Our target was the HMA domain-containing protein from Bacteroidota, or possibly just one domain of it. The site in question was a surface where helix runs alongside strand.

Here is the target sequence: MDTLRFKTNLKCDGCVSKITPALDELKEVHNWSVDLKDPDRILTLSGEALDEKAIEQALQQNGYRAEKIRAGA

And here is the starting design, a minibinder of 86 residues: SLREREEELVRRYAPLYRRFVRALAREYRESLRRMSAHDVRREMKALVRREMAGRGLSVQDINLLANAFAEEFVRSEEARRRYGLQ

Predicted structure:
């Protein structure tokens, strides 16, 4: 079980609704959530063998950006 | 925190969990045996999103609830024993 976090430019519920189908199609992603109250609009995903590029592309396809947060040492 | 919010939502809407499980089972019936855990999570989440729409909850709140209910079902003894889910 892996966890990845991304900074995003998601702004509101409408933004989250637009990316929902693309994230739900990713078979390696078990669950995901967005913290819209965080200044960086953190997207957190859990699953197995998470594909960083597929996640980034899911947002890009819908007009958004995601930047992976490197785990603290 | 999102975890605290998720727990609050689960407590508030816990009475609906069994209704969602029954609705999922009616919709898919024998097909549940052939669905992967990913497919079951996806369909339970879609059901929760559909049924909770228009109740004044944010999309984020609905997704938190959907995540929790889908995971509860996929991990449940009922899913494995009754529906053959792995």
């Amino acid at each position: 079980m892996d966890t990845l976090r991304f900074k995003t430019n998601l702004k509101c519920d409408g933004c989250v609704s637009k990316i929902t189908p693309a994230l739900d199609e990713l078979k390696e992603v078990h669950n995901w959530s967005v913290d819209l109250k965080d200044p960086d609009r953190i997207l957190t995903l859990s699953g197995e063998a998470l594909d960083e590029k597929a996640i980034e592309q899911a947002l890009q396809q819908n007009g958004y950006r995601a930047e992976k947060i490197r785990a603290g040492a | 925190s999102l975890r605290e919010r998720e727990e609050e939502l689960v407590r508030r809407y816990a009475p609906l969990y069994r209704r969602f499980v029954r609705a999922l089972a009616r919709e898919y019936r024998e097909s549940l045996r052939r669905m992967s855990a990913h497919d079951v999570r996806r369909e339970m989440k879609a059901l929760v999103r559909r049924e909770m729409a228009g109740r004044g909850l944010s999309v984020q709140d609905i997704n938190l609830l959907a995540n929790a209910f889908a995971e509860e079902f996929v991990r449940s003894e009922e899913a494995r024993r009754r529906y053959g889910l792995q």

Every structure and every effect on binding you will meet was computed, and none was measured at the bench. We compared each mutant with the best design up to that point, which I'll call the parent sequence. Edits were always made in the binder.

We began with R41L, in the binder's third helix. The starting design could not be placed reliably on the target, so Arg41 had no known partners. Here's what R41L did: it lowered predicted affinity. The placement stayed uncertain, leaving no contacts to explain why.

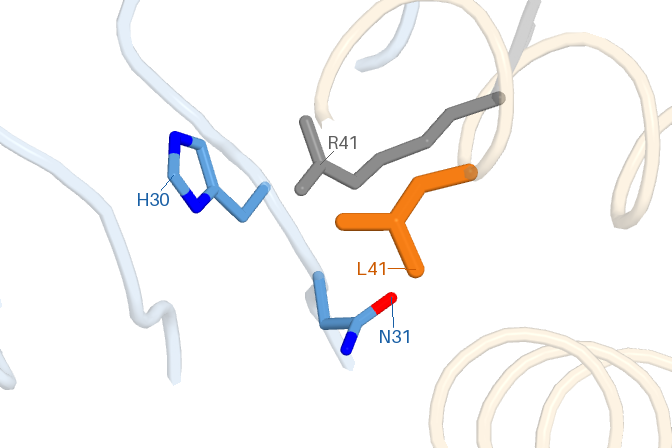
R41L near target His30 and Asn31, with the old side chain in gray, the new one in orange and target residues in blue. Each close-up shows one of several predicted models, with close polar atoms joined by dashes; a bond that most other predictions lack is treated as absent in the text.

R41K replaced the same arginine while keeping its positive charge. Predicted binding by this mutant trailed that of the parent sequence. Again there was no trustworthy arrangement to interpret.

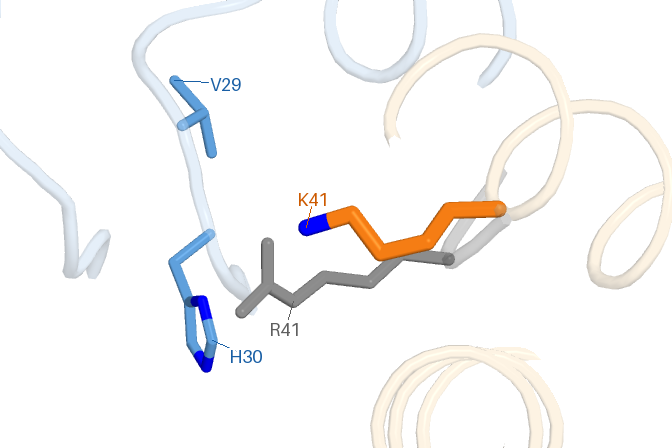
R41K beside target Val29 and His30.

V59A trimmed a valine in the fourth helix, whose partners were likewise unknown. Next to the parent sequence, this mutant was predicted to bind better. The binder now settled into place, with Ala59 resting on target Ser17 and hydrogen bonding through its backbone to target Asp13. Perhaps the small side chain let the helix approach more comfortably. We carried V59A forward.

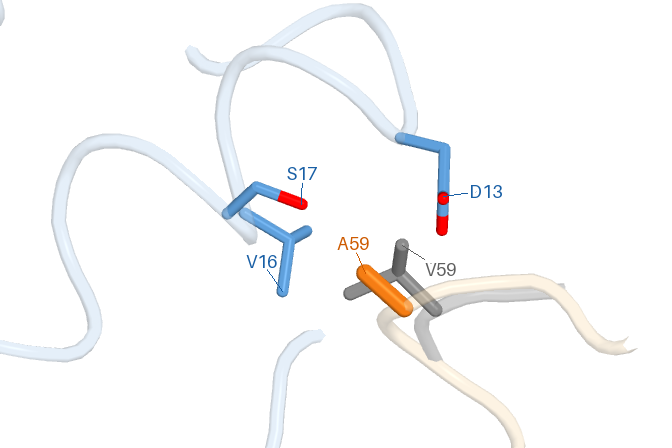
V59A with target Asp13, Val16 and Ser17.

Further along that helix, A70S added a hydroxyl to an alanine that had no consistent contact with the target. This edit raised predicted affinity greatly, and it joined the parent sequence. Yet Ser70 only grazed target Asn31, so the contacts don't explain so large a gain.

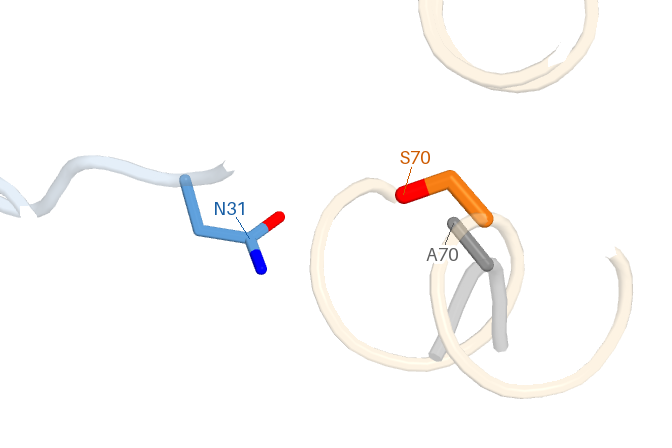
A70S next to target Asn31.

A59V+Q60E changed two neighbors whose backbones both bonded to target Asp13. Ala59 also lay against target Val16 and Ser17, and Gln60 against target Leu36. Modelled binding fell far behind that of the parent sequence. Val59 kept its backbone bond, while Glu60 lost its own and sat near target Asp35. Repulsion between those acids was plausible, though this pair alone couldn't assign blame.

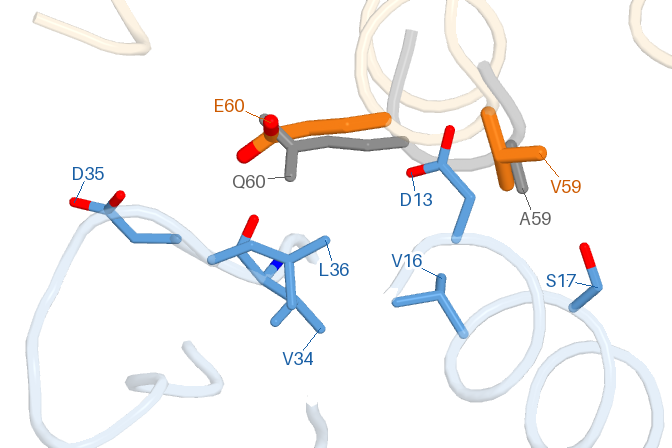
A59V+Q60E among target Asp13, Val16, Asp35 and Leu36.

R41S+Q60I replaced that same glutamine along with Arg41, which leaned on target His30. The mutant was predicted to bind about as well as the parent sequence, and was not kept. Ser41 hardly reached His30, while Ile60 preserved the backbone bond and touched target Val16 and Leu36. Either both edits were tolerated or their effects cancelled.

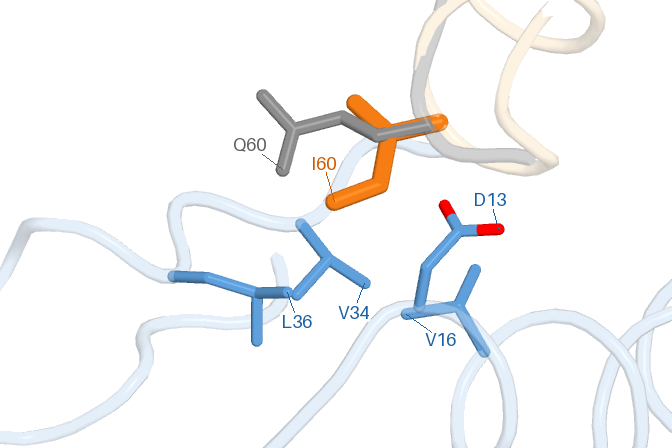
Q60I with target Asp13, Val16, Val34 and Leu36.

N67K+E71S altered the fourth helix where it faced the target's strand. Asn67 had rested on target Asn31 and hydrogen bonded to the backbone of target Trp32, while Glu71 bonded to Asn31. Together, the edits sharply lowered predicted affinity. Ser71 still bonded to Asn31, but Lys67 lost the link to Trp32. That loss may have mattered, since an exposed strand backbone needs a well-placed polar partner.

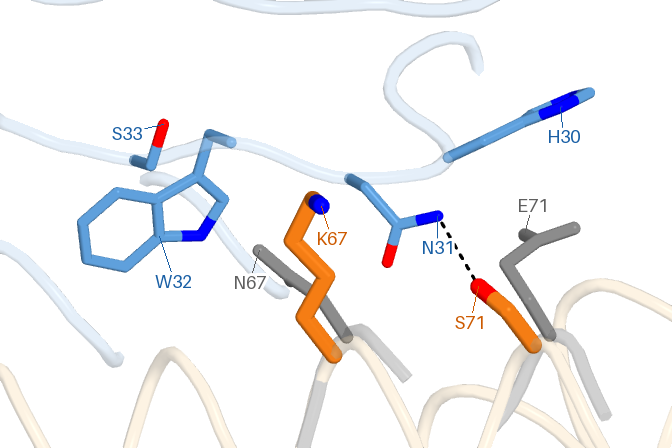
N67K+E71S facing target His30 through Ser33.

Next came A59V alone, replacing the alanine nestled against target Val16 and Ser17. Computed binding fell short of the parent sequence's. Val59 pressed on target Asp13 and Val16, and the binder's Gln60 lost its backbone bond to Asp13. The branched side chain probably nudged its neighbor out of position.

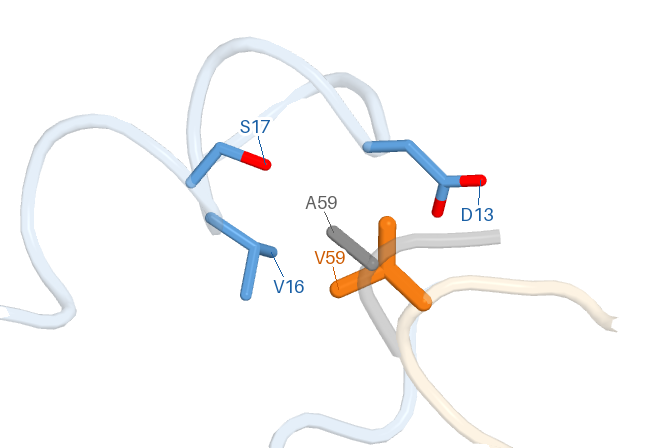
A59V beside target Asp13, Val16 and Ser17.

L2S+S58D changed Leu2, which lay against target Asp35 from the first helix, and Ser58, a loop residue that brushed target Asp13. Compared with the parent sequence, this mutant was expected to bind far worse. Asp58 made a salt bridge with target Lys37, but Ser2 had no lasting contact, and the binder's Gln60 lost its backbone bond. Apparently the new charge pair couldn't cover the losses.

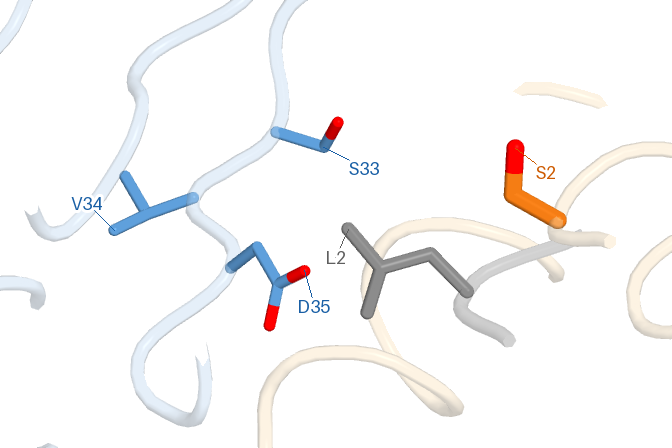
L2S near target Ser33, Val34 and Asp35.

A59L put a longer side chain where alanine met target Val16 and Ser17. Here's what it did: it cut predicted affinity steeply. Leu59 kept those contacts, but the binder's Gln60 lost its bond to target Asp13, and its Asn63 let go of target Trp32. The added bulk seemed to shift the helix.

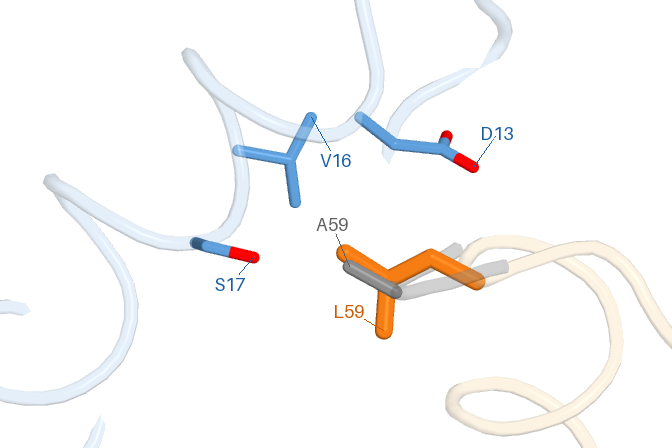
A59L against target Asp13, Val16 and Ser17.

Q60E, now alone, turned the glutamine lying on target Leu36 into an acid. Predicted binding lagged far behind that of the parent sequence. Glu60 retained the backbone bond to target Asp13, but left Leu36 and sat close to target Asp35. With the shape nearly unchanged, charge repulsion was the likely cause.

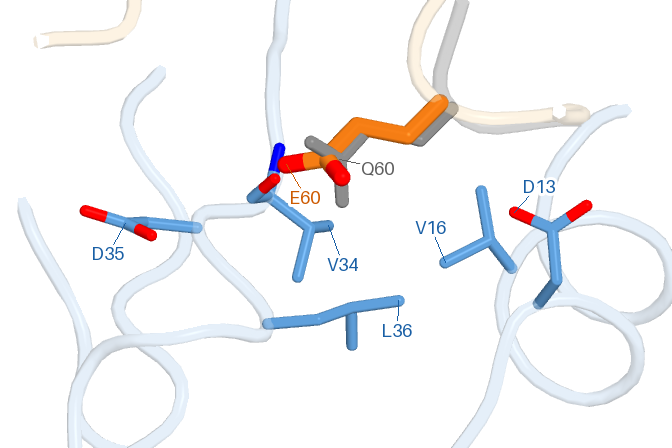
Q60E with target Asp13, Asp35 and Leu36.

R41I+N67D replaced the arginine on target His30 and the asparagine bonded to target Trp32. Next to the parent sequence, the mutant was modelled as binding far worse. It could no longer be positioned with confidence, so neither edit's share could be read from contacts.

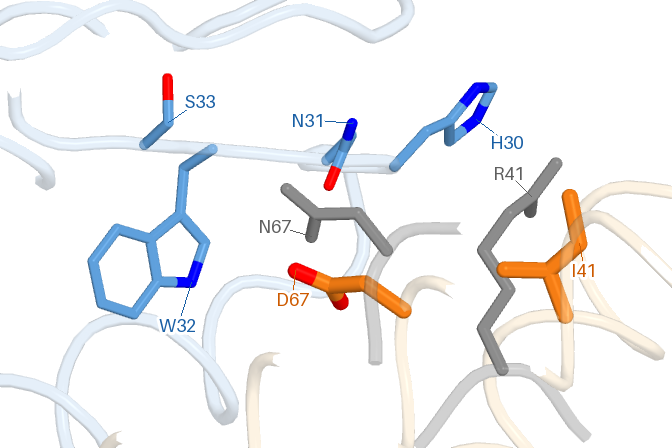
R41I+N67D near target His30 through Ser33.

L2A shortened the leucine that touched target Asp35. This single edit greatly reduced predicted affinity. Ala2 made no stable contact, suggesting that leucine's reach helped hold the first helix against the target.

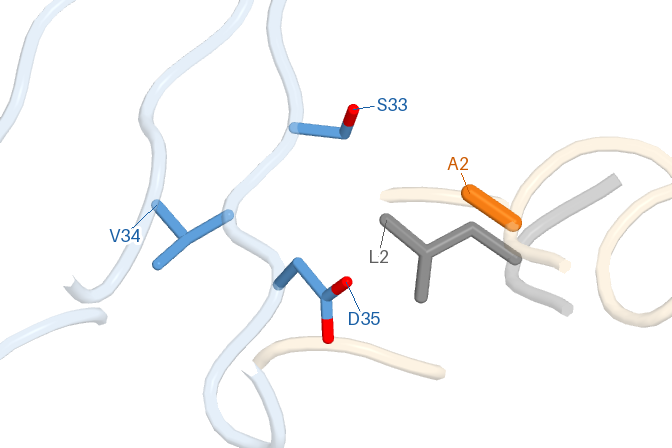
L2A beside target Ser33, Val34 and Asp35.

N67L exchanged the asparagine at target Asn31 and Trp32 for a nonpolar residue of similar size. Computed binding trailed the parent sequence's by a wide margin, and no dependable placement remained. Leucine's side chain cannot hydrogen bond, so the missing link to the target's backbone was a reasonable suspect.

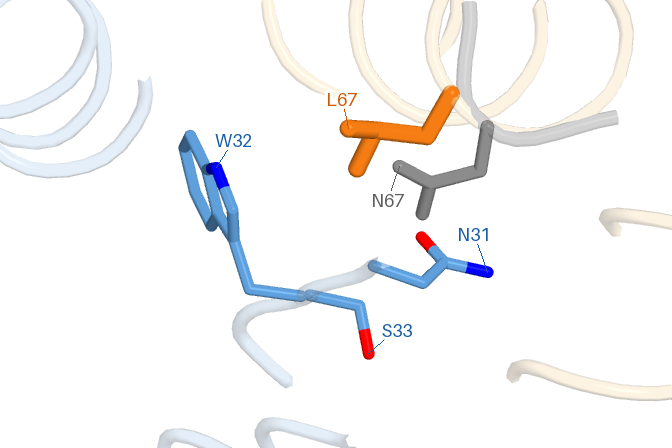
N67L with target Asn31, Trp32 and Ser33.

A59F brought an aromatic ring to alanine's spot on target Val16 and Ser17. This mutant was predicted to bind worse than the parent sequence. Phe59 reached as far as target Thr20, but the binder's Gln60 lost its backbone bond and its Asn63 stopped resting on target Trp32. Crowding seemed likely again, although size wasn't everything, since leucine had cost more.

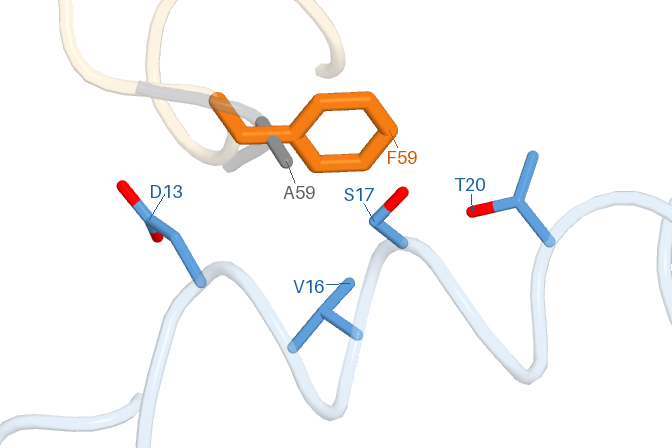
A59F among target Asp13, Val16, Ser17 and Thr20.

N67Q lengthened the amide side chain that bonded to the backbone of target Trp32. The edit lowered modelled affinity. Gln67 kept that bond and added contacts with Trp32, but the binder's Glu71 lost its hydrogen bond to target Asn31. The extra carbon may have disturbed the surrounding polar network.

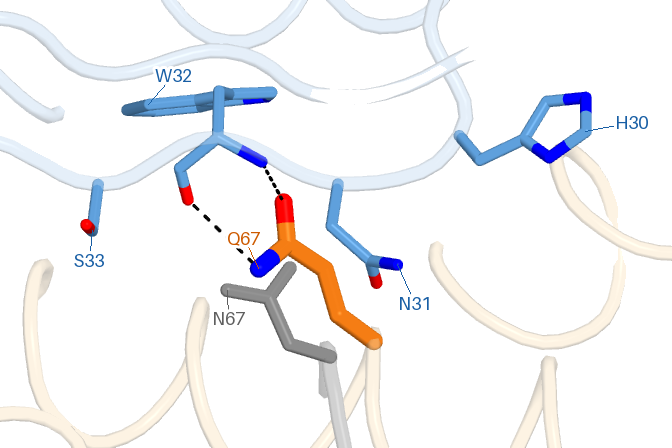
N67Q facing target His30 through Ser33.

L2F+S58T enlarged both the leucine on target Asp35 and the serine skimming target Asp13. Predicted binding ended up far below that of the parent sequence. Phe2 spread across target Ser33, Val34 and Asp35, and Thr58 settled against Asp13. These added contacts offered no explanation for the drop.

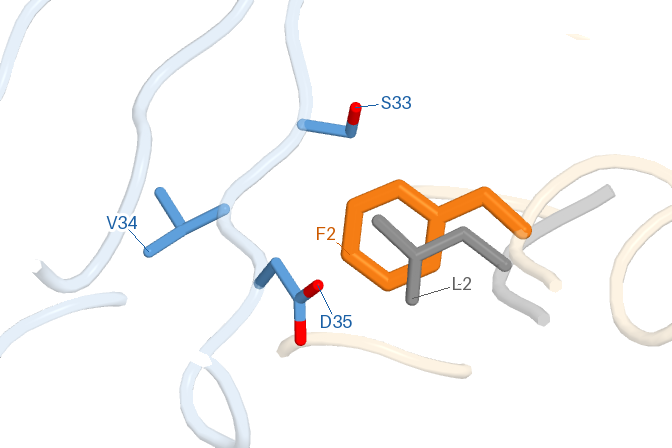
L2F over target Ser33, Val34 and Asp35.

A59V+N63Y replaced the alanine on target Val16 and Ser17 and, one turn along the helix, Asn63, which touched target Trp32 and bonded to its backbone. Next to the parent sequence, this mutant was predicted to bind better, and both edits were carried forward. Tyr63 lay against target Val16, Trp32 and Ser33 and hydrogen bonded to target Thr20. Val59 touched target Asp13 and Val16, though neither it nor Gln60 kept a backbone bond to Asp13. Because A59V alone had hurt, the gain pointed to tyrosine, whose ring presumably covered the nonpolar patch between helix and strand.

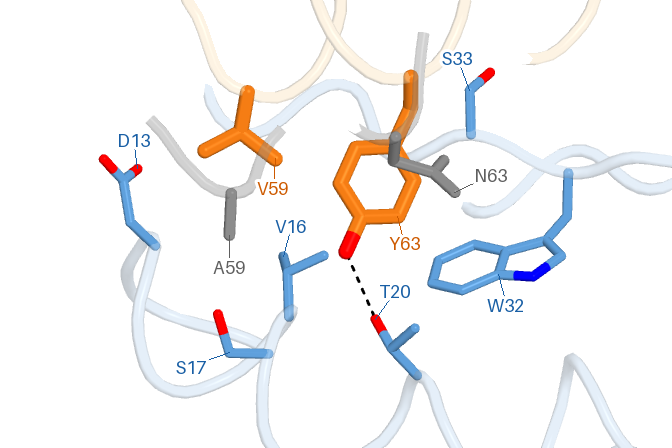
A59V+N63Y with target Asp13, Val16, Thr20, Trp32 and Ser33.

Q60Y+L64T changed Gln60, now lying on target Val34 and Asp35, and Leu64, a turn away on target Ser33. Here's what the pair did: it lowered predicted affinity. Tyr60 covered Ser33 through Asp35, but Thr64 had no steady partner. The binder's Leu2 also left target Thr44, and its Lys45 traded a bond to target Asn31 for a salt bridge with target Asp24. Either edit could have been responsible.

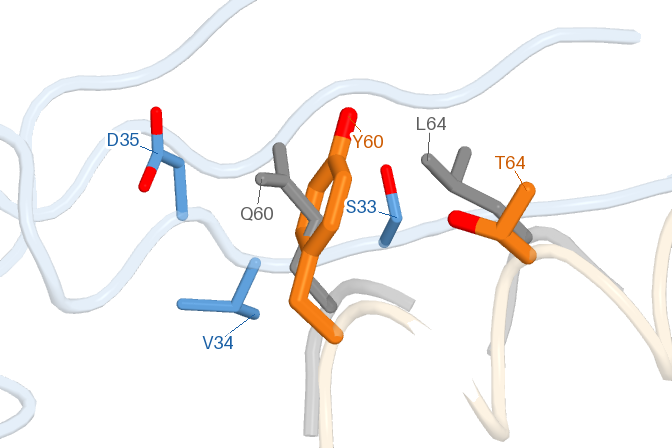
Q60Y+L64T beside target Ser33, Val34 and Asp35.

The best design overall was therefore the A59V+N63Y mutant. Since position 59 had returned to valine, it differed from the start only by N63Y+A70S, yet it was predicted to bind far better.

Here is its sequence: SLREREEELVRRYAPLYRRFVRALAREYRESLRRMSAHDVRREMKALVRREMAGRGLSVQDIYLLANAFSEEFVRSEEARRRYGLQ

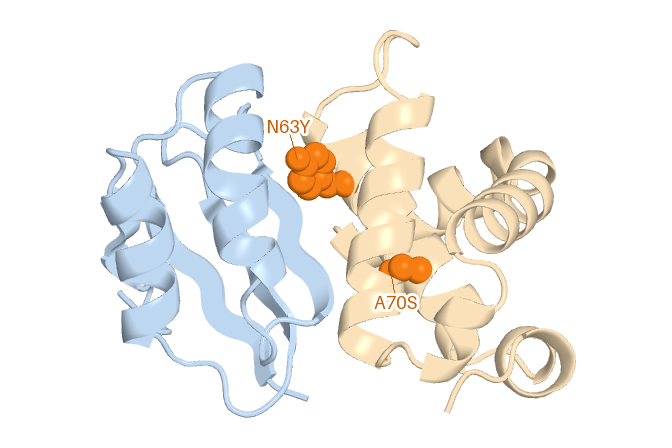
The final complex, with the target in pale blue, the binder in pale orange and the side chains changed by N63Y+A70S as orange spheres.

So what did this target want from a binder? The predictions favored a fourth helix bridging the target's helix and strand. It carried tyrosine at 63 to meet target Val16, Thr20 and Trp32, and asparagine's short amide at 67 for the strand backbone. Glu71 bonded to target Asn31, and serine was strongly preferred to alanine at 70, for reasons unclear. From the third helix, His38, Lys45 and Arg49 supplied polar contacts, including a salt bridge from Arg49 to target Asp24, though those positions were never edited. In the first helix, leucine at 2 fared best.

The predictions argued against an acid at binder position 60 near target Asp35, a small residue at 2, and every mutant that replaced Asn67. At 59 they favored alanine while Asn63 was present, although valine was accommodated alongside Tyr63. Extra contact was no guarantee, since several larger side chains touched more of the target and still lowered predicted affinity.